Substitutions in a minibinder against a tyrosine recombinase domain

A tyrosine on one of the target's helices was the landmark of this site, with arginines and small hydrophobic patches around it. The target was a Tyr recombinase domain-containing protein from Pseudomonadota, and the binder was a helical minibinder of 83 residues. Every structure and every effect on binding described here came from computation, not from experiment.

Target sequence: MTHYLDEELWQEVNLTIDQLPKQTRREREHYFRARWLFCLLSVCELRISEVVRNQMGKFFCRRDPNGEERWWLEVVGSDDTARIVPATNALMVELAGYRRVLGLEPFPVPNEATPLLLPICGKHRSMTRGAMYLLVKDIFQKTADRVRLREPQHEAKAARILQASAHWLRPTA

Starting binder: MSEEDAEALDALPEREFDAILDLPSAADQIRYYSEQFERHEDSRHVQAALVILLKHRAQGAPPEDVPALREYYERLRAVLEAR

In the starting model, binder F17, L21, L53 and H56 gathered around that tyrosine, target Y133. The binder's first helix lay along target T128 to L134, while the acidic E14 and D22 on its second helix paired with target R53 and R47. Each trial made one substitution in the parent, meaning the best design up to that point, and was compared with it.

1. L12H changed a binder loop residue whose backbone hydrogen-bonded to target R129. The prediction was that, if tested, it should come out behind the parent. The variant could not be placed reliably on the target, so there were no new contacts to interpret. Histidine can make the same backbone bond, which suggested that the leucine side chain had another job, perhaps holding the loop in shape.

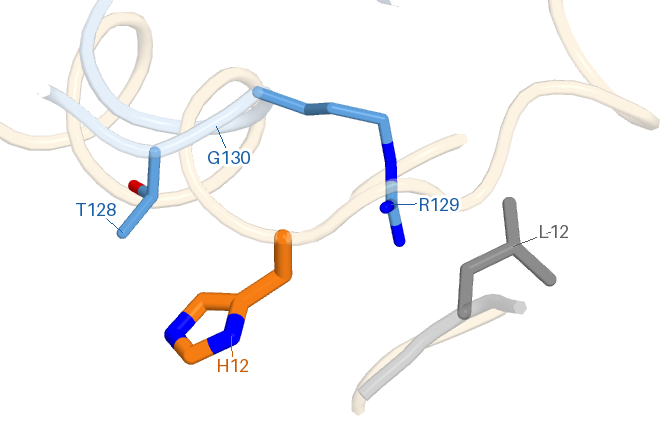
L12H laid onto the parent's pose near target T128, R129 and G130, with the old side chain gray, the new one orange and target residues blue. Each close-up shows one of several predicted models, with close polar atoms joined by dashes; only those that persist from model to model count as bonds in the text.

2. F17A removed a ring on the binder's second helix that rested against target R129 and Y133. Under this substitution, predicted affinity moved downward. Alanine kept the R129 contact but lost Y133, and the binder shifted, rearranging the contacts of M1, A6 and L9. A methyl group probably could not fill the space that the ring had occupied between the two target residues.

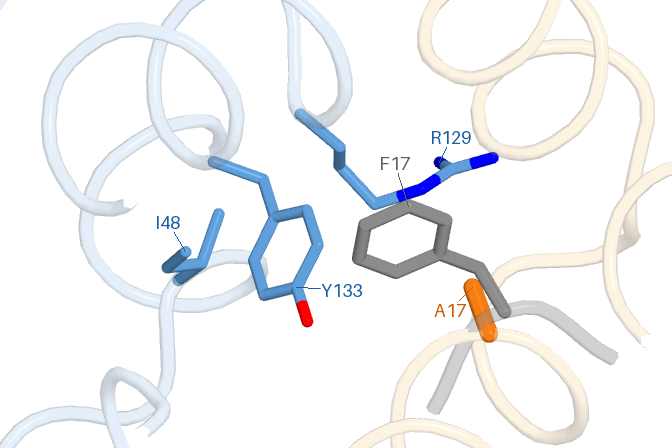
F17A with target I48, R129 and Y133.

3. L12E put an acid at the loop position whose backbone bonded to target R129. The computed binding call was a large loss. Again no trustworthy pose emerged. An acid beside an arginine looks attractive on paper, but the parent's bond there came from the main chain, and glutamate was probably a poor stand-in for leucine in supporting the loop.

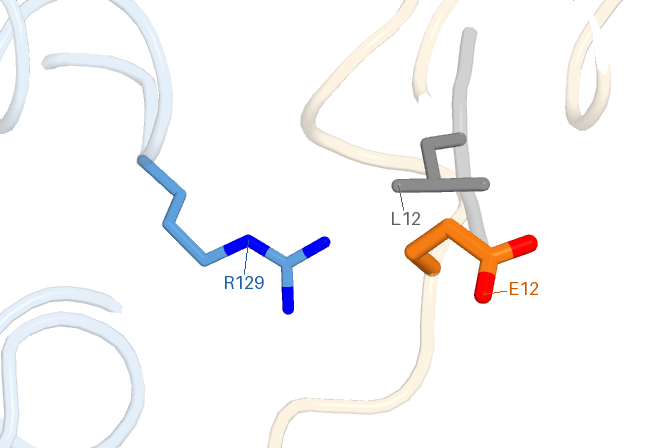
L12E with target R129.

4. D18L replaced an aspartate on the second helix that hydrogen-bonded to target S49. Modelled binding was essentially preserved, and the parent was kept. Leucine leaned on target P171 instead. Binder L9 and H56 made new interactions with target Y133, while L21 left that ring and E14 lost its hold on target S49 and R53. The gains and losses seemed to cancel.

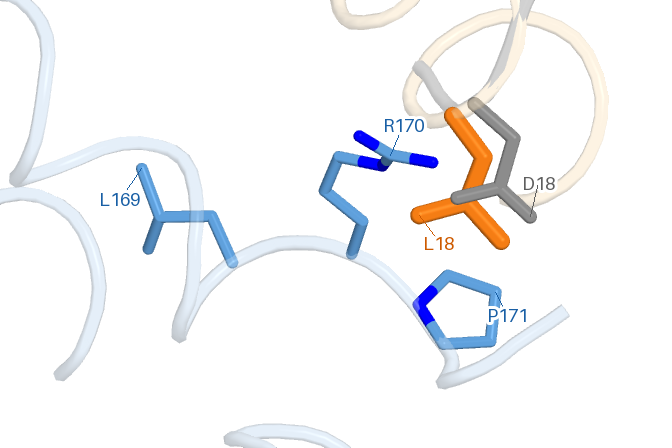
D18L with target L169, R170 and P171, the old binder laid onto the new pose.

5. D22Q changed a residue on the second helix that formed a salt bridge with target R47 and a backbone hydrogen bond to R170. The variant was annotated as strongly affinity-enhancing in the prediction, and it became the parent. Glutamine gave up both interactions and settled against target P171. Elsewhere, binder L9 reached Y133, H56 hydrogen-bonded to it, and D10 bonded to the backbone of R129, although a few packing contacts loosened. An exposed salt bridge can be worth little once the cost of shedding water is paid, and a longer, neutral side chain may have let the binder seat better.

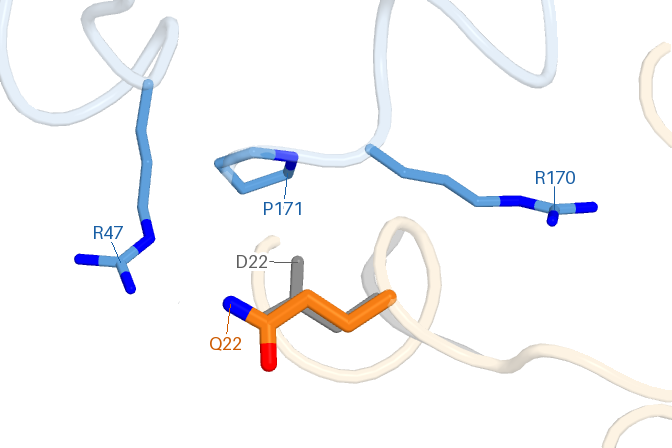
D22Q with target R47, R170 and P171.

6. L21E, made on the new parent, altered a second-helix leucine that only grazed target Y133, L169, R170 and P171. According to the structural model, it decreased binding. Glutamate brushed Y133, S165 and H167 without finding a firm partner, and Q22 came off P171. Binder R57 no longer sat close to the like-charged target R170, but that relief was not enough. A charge probably suited this partly hydrophobic spot less well than leucine did.

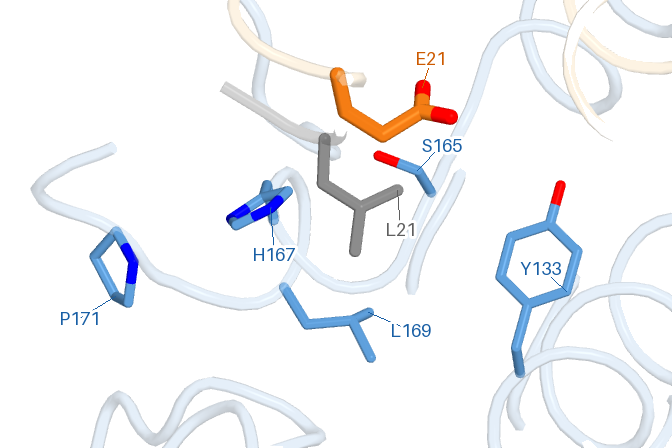
L21E with target Y133, S165, H167, L169 and P171.

7. L12A trimmed the loop leucine, still bonded through its backbone to target R129. If tested, it would be expected to come out far behind the parent. As with histidine and glutamate, the model gave no dependable placement. Since a ring, an acid and a small side chain had all done this, the simplest inference was that the loop needed leucine's hydrophobic bulk. The target contacts alone did not explain it.

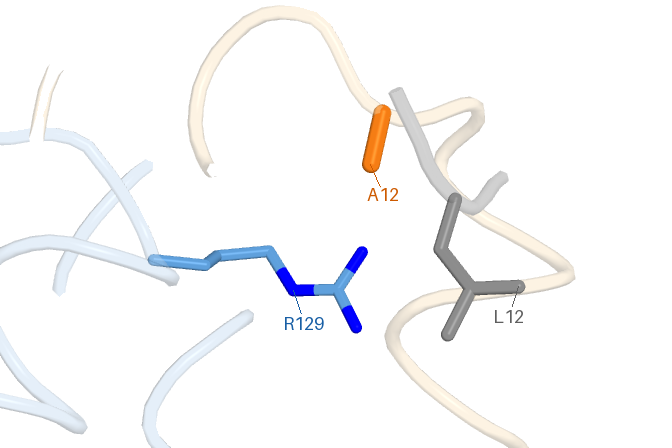
L12A with target R129.

8. H56R replaced a histidine on the binder's fourth helix that hydrogen-bonded to target Y133 and lay against both Y133 and K137. Under this substitution, computed affinity dropped steeply. Arginine found no lasting contact with the target, and binder L9, F17 and Q22 lost touch with L134, Y133 and P171 respectively. A long, positive side chain beside K137 was probably repelled, and it lacked the compact ring that had fitted there.

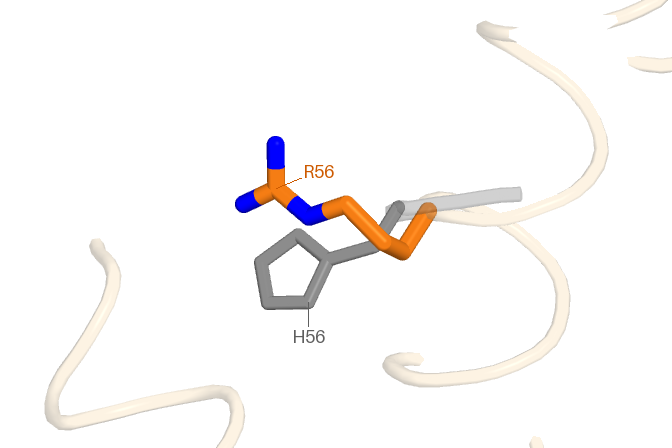
H56R, with the old binder laid onto the new pose and no target residue close enough to draw.

9. L53W enlarged a fourth-helix leucine that sat against target Y133. The predicted binding call was a loss. Tryptophan still touched the tyrosine, but binder F17 no longer did, and H56 lost both its hydrogen bond to Y133 and its contact with K137. New contacts, including F17 with target I48, did not compensate. The big ring appeared to crowd the neighbours that shared the tyrosine.

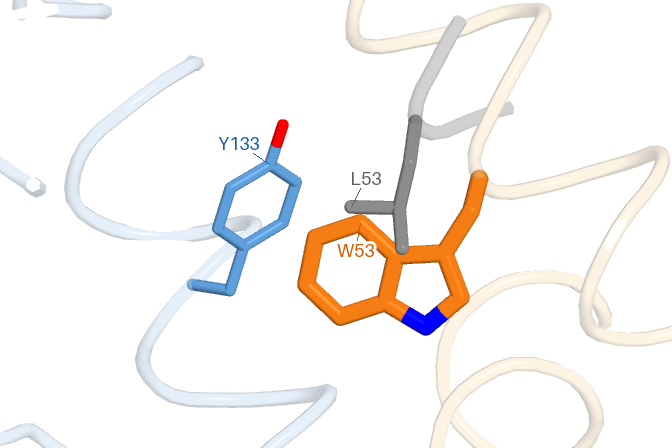
L53W with target Y133.

10. H56F swapped in another ring for the histidine that touched target Y133 and K137. Predicted binding was impaired. Phenylalanine kept both packing contacts and added L134, with the rest of the interface unchanged, but it could not hydrogen-bond to Y133. That made it fairly clean evidence that the ring's polar atoms mattered more here than extra hydrophobic surface.

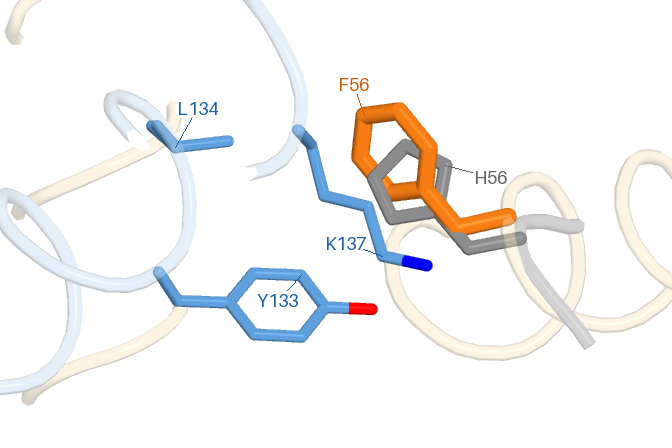
H56F with target Y133, L134 and K137.

11. L21P changed the leucine that lightly touched target Y133 and the stretch from L169 to P171. The model annotated the variant as sharply affinity-lowering. Proline made no stable target contact, Q22 left P171, and H56 lost its Y133 hydrogen bond and its K137 contact. Proline has no amide hydrogen to give to a helix, so beyond removing the leucine it probably distorted the segment carrying Q22.

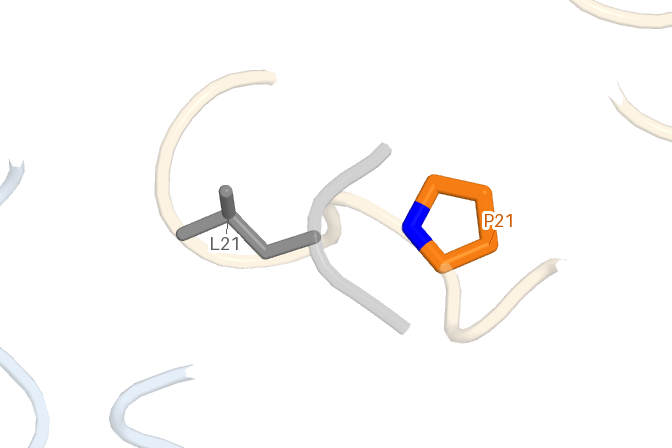
L21P, with the old binder laid onto the new pose and no target residue near enough to show.

12. L53Y put a tyrosine in place of the binder leucine resting on target Y133. According to the structural model, it greatly decreased binding. The two tyrosines touched, but H56 again lost its hydrogen bond and its K137 contact, and Q22 slipped off P171. As with tryptophan, an aromatic ring seemed to fit poorly among the side chains around Y133. The contacts did not clearly show why the smaller of the two rings fared worse.

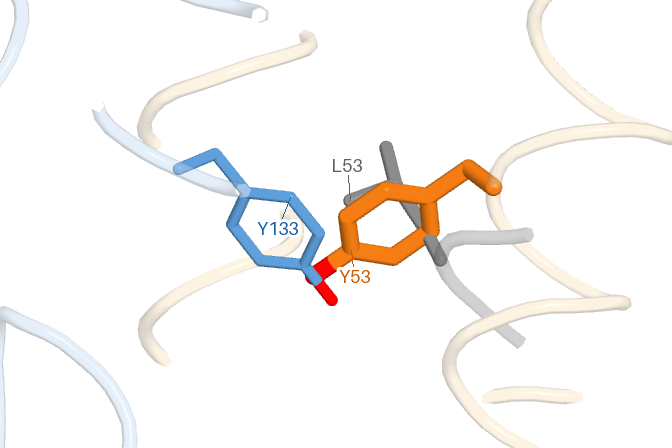
L53Y with target Y133.

13. P24T changed a proline in the loop after the second helix, which made only glancing contact with target R170. The prediction was that, if tested, it should come out ahead, so it joined D22Q in the parent. Threonine lay properly against R170, and binder R57 was no longer close to that arginine. The benefit could have come from better packing, less repulsion between positive charges or a more accommodating loop, and this trial could not separate them.

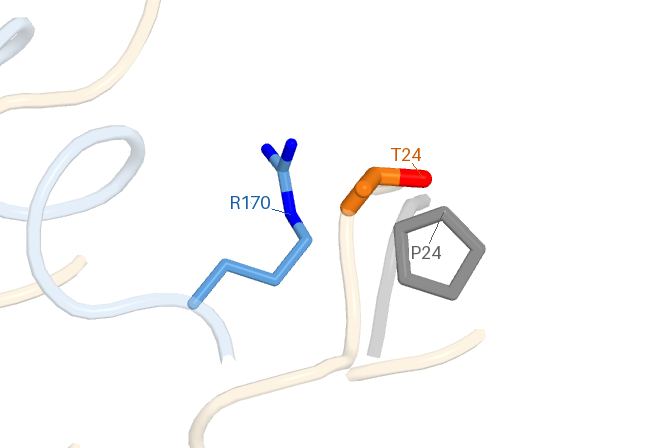
P24T with target R170.

14. L53V shortened the leucine that contacted target Y133. Under this substitution, modelled affinity moved downward. Valine hardly reached the ring, and Q22 lost P171, despite added contacts from binder E14, D18 and L21. With two larger residues and a smaller one all predicted to be worse, this position appeared to need leucine's reach without aromatic bulk.

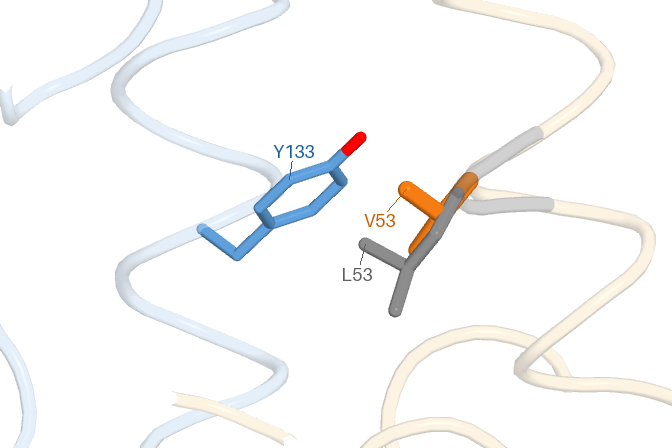
L53V with target Y133.

15. L21E was tried on the parent carrying T24, in which L21 now rested against target P171. The computed binding call was a loss. Glutamate only skimmed target I48, Y133, S165, A166 and H167, and Q22 again came away from P171. Seeing this in two backgrounds supported the idea that leucine helped hold the end of the second helix against the target's proline.

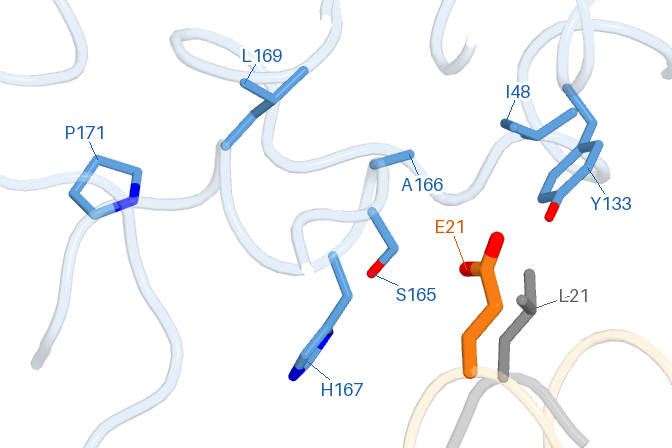
L21E with target I48, Y133, S165, A166, H167, L169 and P171.

16. F17Y added a hydroxyl to the ring that lay against target R129 and Y133. Binding was predicted to be impaired. Tyrosine kept Y133 but lost R129. Binder E14 gave up its salt bridge to target R53 and hydrogen-bonded to S49, while D18 lost its own bond to that serine. The hydroxyl may have forced the ring to reposition. Together with the alanine result, this suggested that the position needed to touch both R129 and Y133.

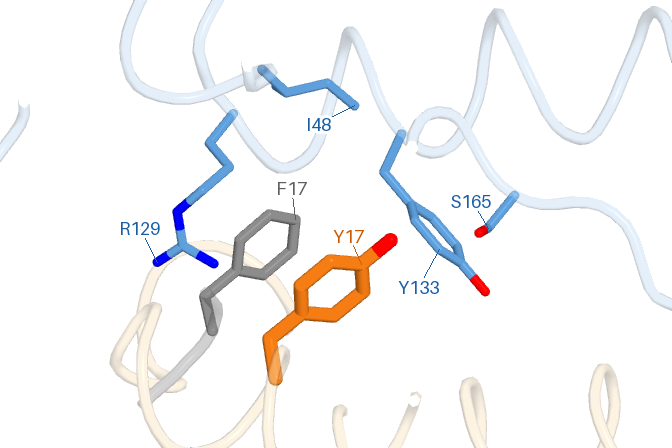
F17Y with target I48, R129, Y133 and S165.

17. M1L changed the binder's first residue, which touched target L134. The variant was annotated as affinity-lowering in the prediction. Leucine kept that contact, so the local packing offered little explanation. The visible change was at binder H56, which traded its Y133 hydrogen bond for contact with L134 and a backbone bond to K137. That echoed H56F, although the link to position 1 was uncertain.

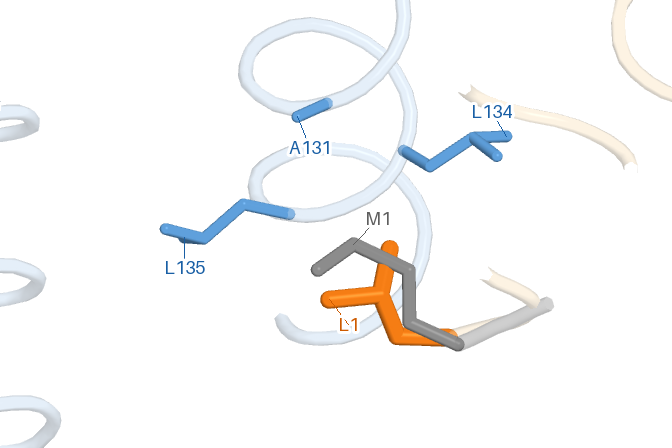
M1L with target A131, L134 and L135.

The best design overall carried D22Q and P24T. It was predicted to bind far better than the starting binder, and its interface was modelled with confidence.

Final binder: MSEEDAEALDALPEREFDAILQLTSAADQIRYYSEQFERHEDSRHVQAALVILLKHRAQGAPPEDVPALREYYERLRAVLEAR

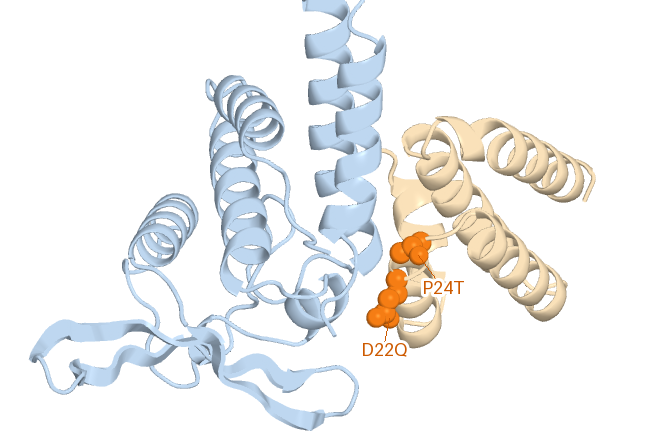
The final complex, with the target pale blue, the binder pale orange and the substituted side chains Q22 and T24 as orange spheres.

The predictions favored a closely fitted set of side chains around target Y133: phenylalanine at binder position 17 to span R129 and Y133, leucine at 53, and histidine at 56 to supply both a ring and a hydrogen bond. They also favored leucine at 12, probably to support the loop that bonded to R129, and methionine over leucine at 1. Binder A6, L9, D10 and E14 made further contacts but were never substituted, so their preferences remained unknown.

Both predicted gains came beside target R170 and P171, where the preferred residues were uncharged: leucine at 21, glutamine at 22 and threonine at 24. Position 18 tolerated either aspartate or leucine. The predictions argued against large rings or valine at 53, alanine or tyrosine at 17, arginine or phenylalanine at 56, and glutamate or proline at 21. Despite the site's many arginines, none of the added acids helped, and the largest computed gain came from replacing one with a neutral side chain.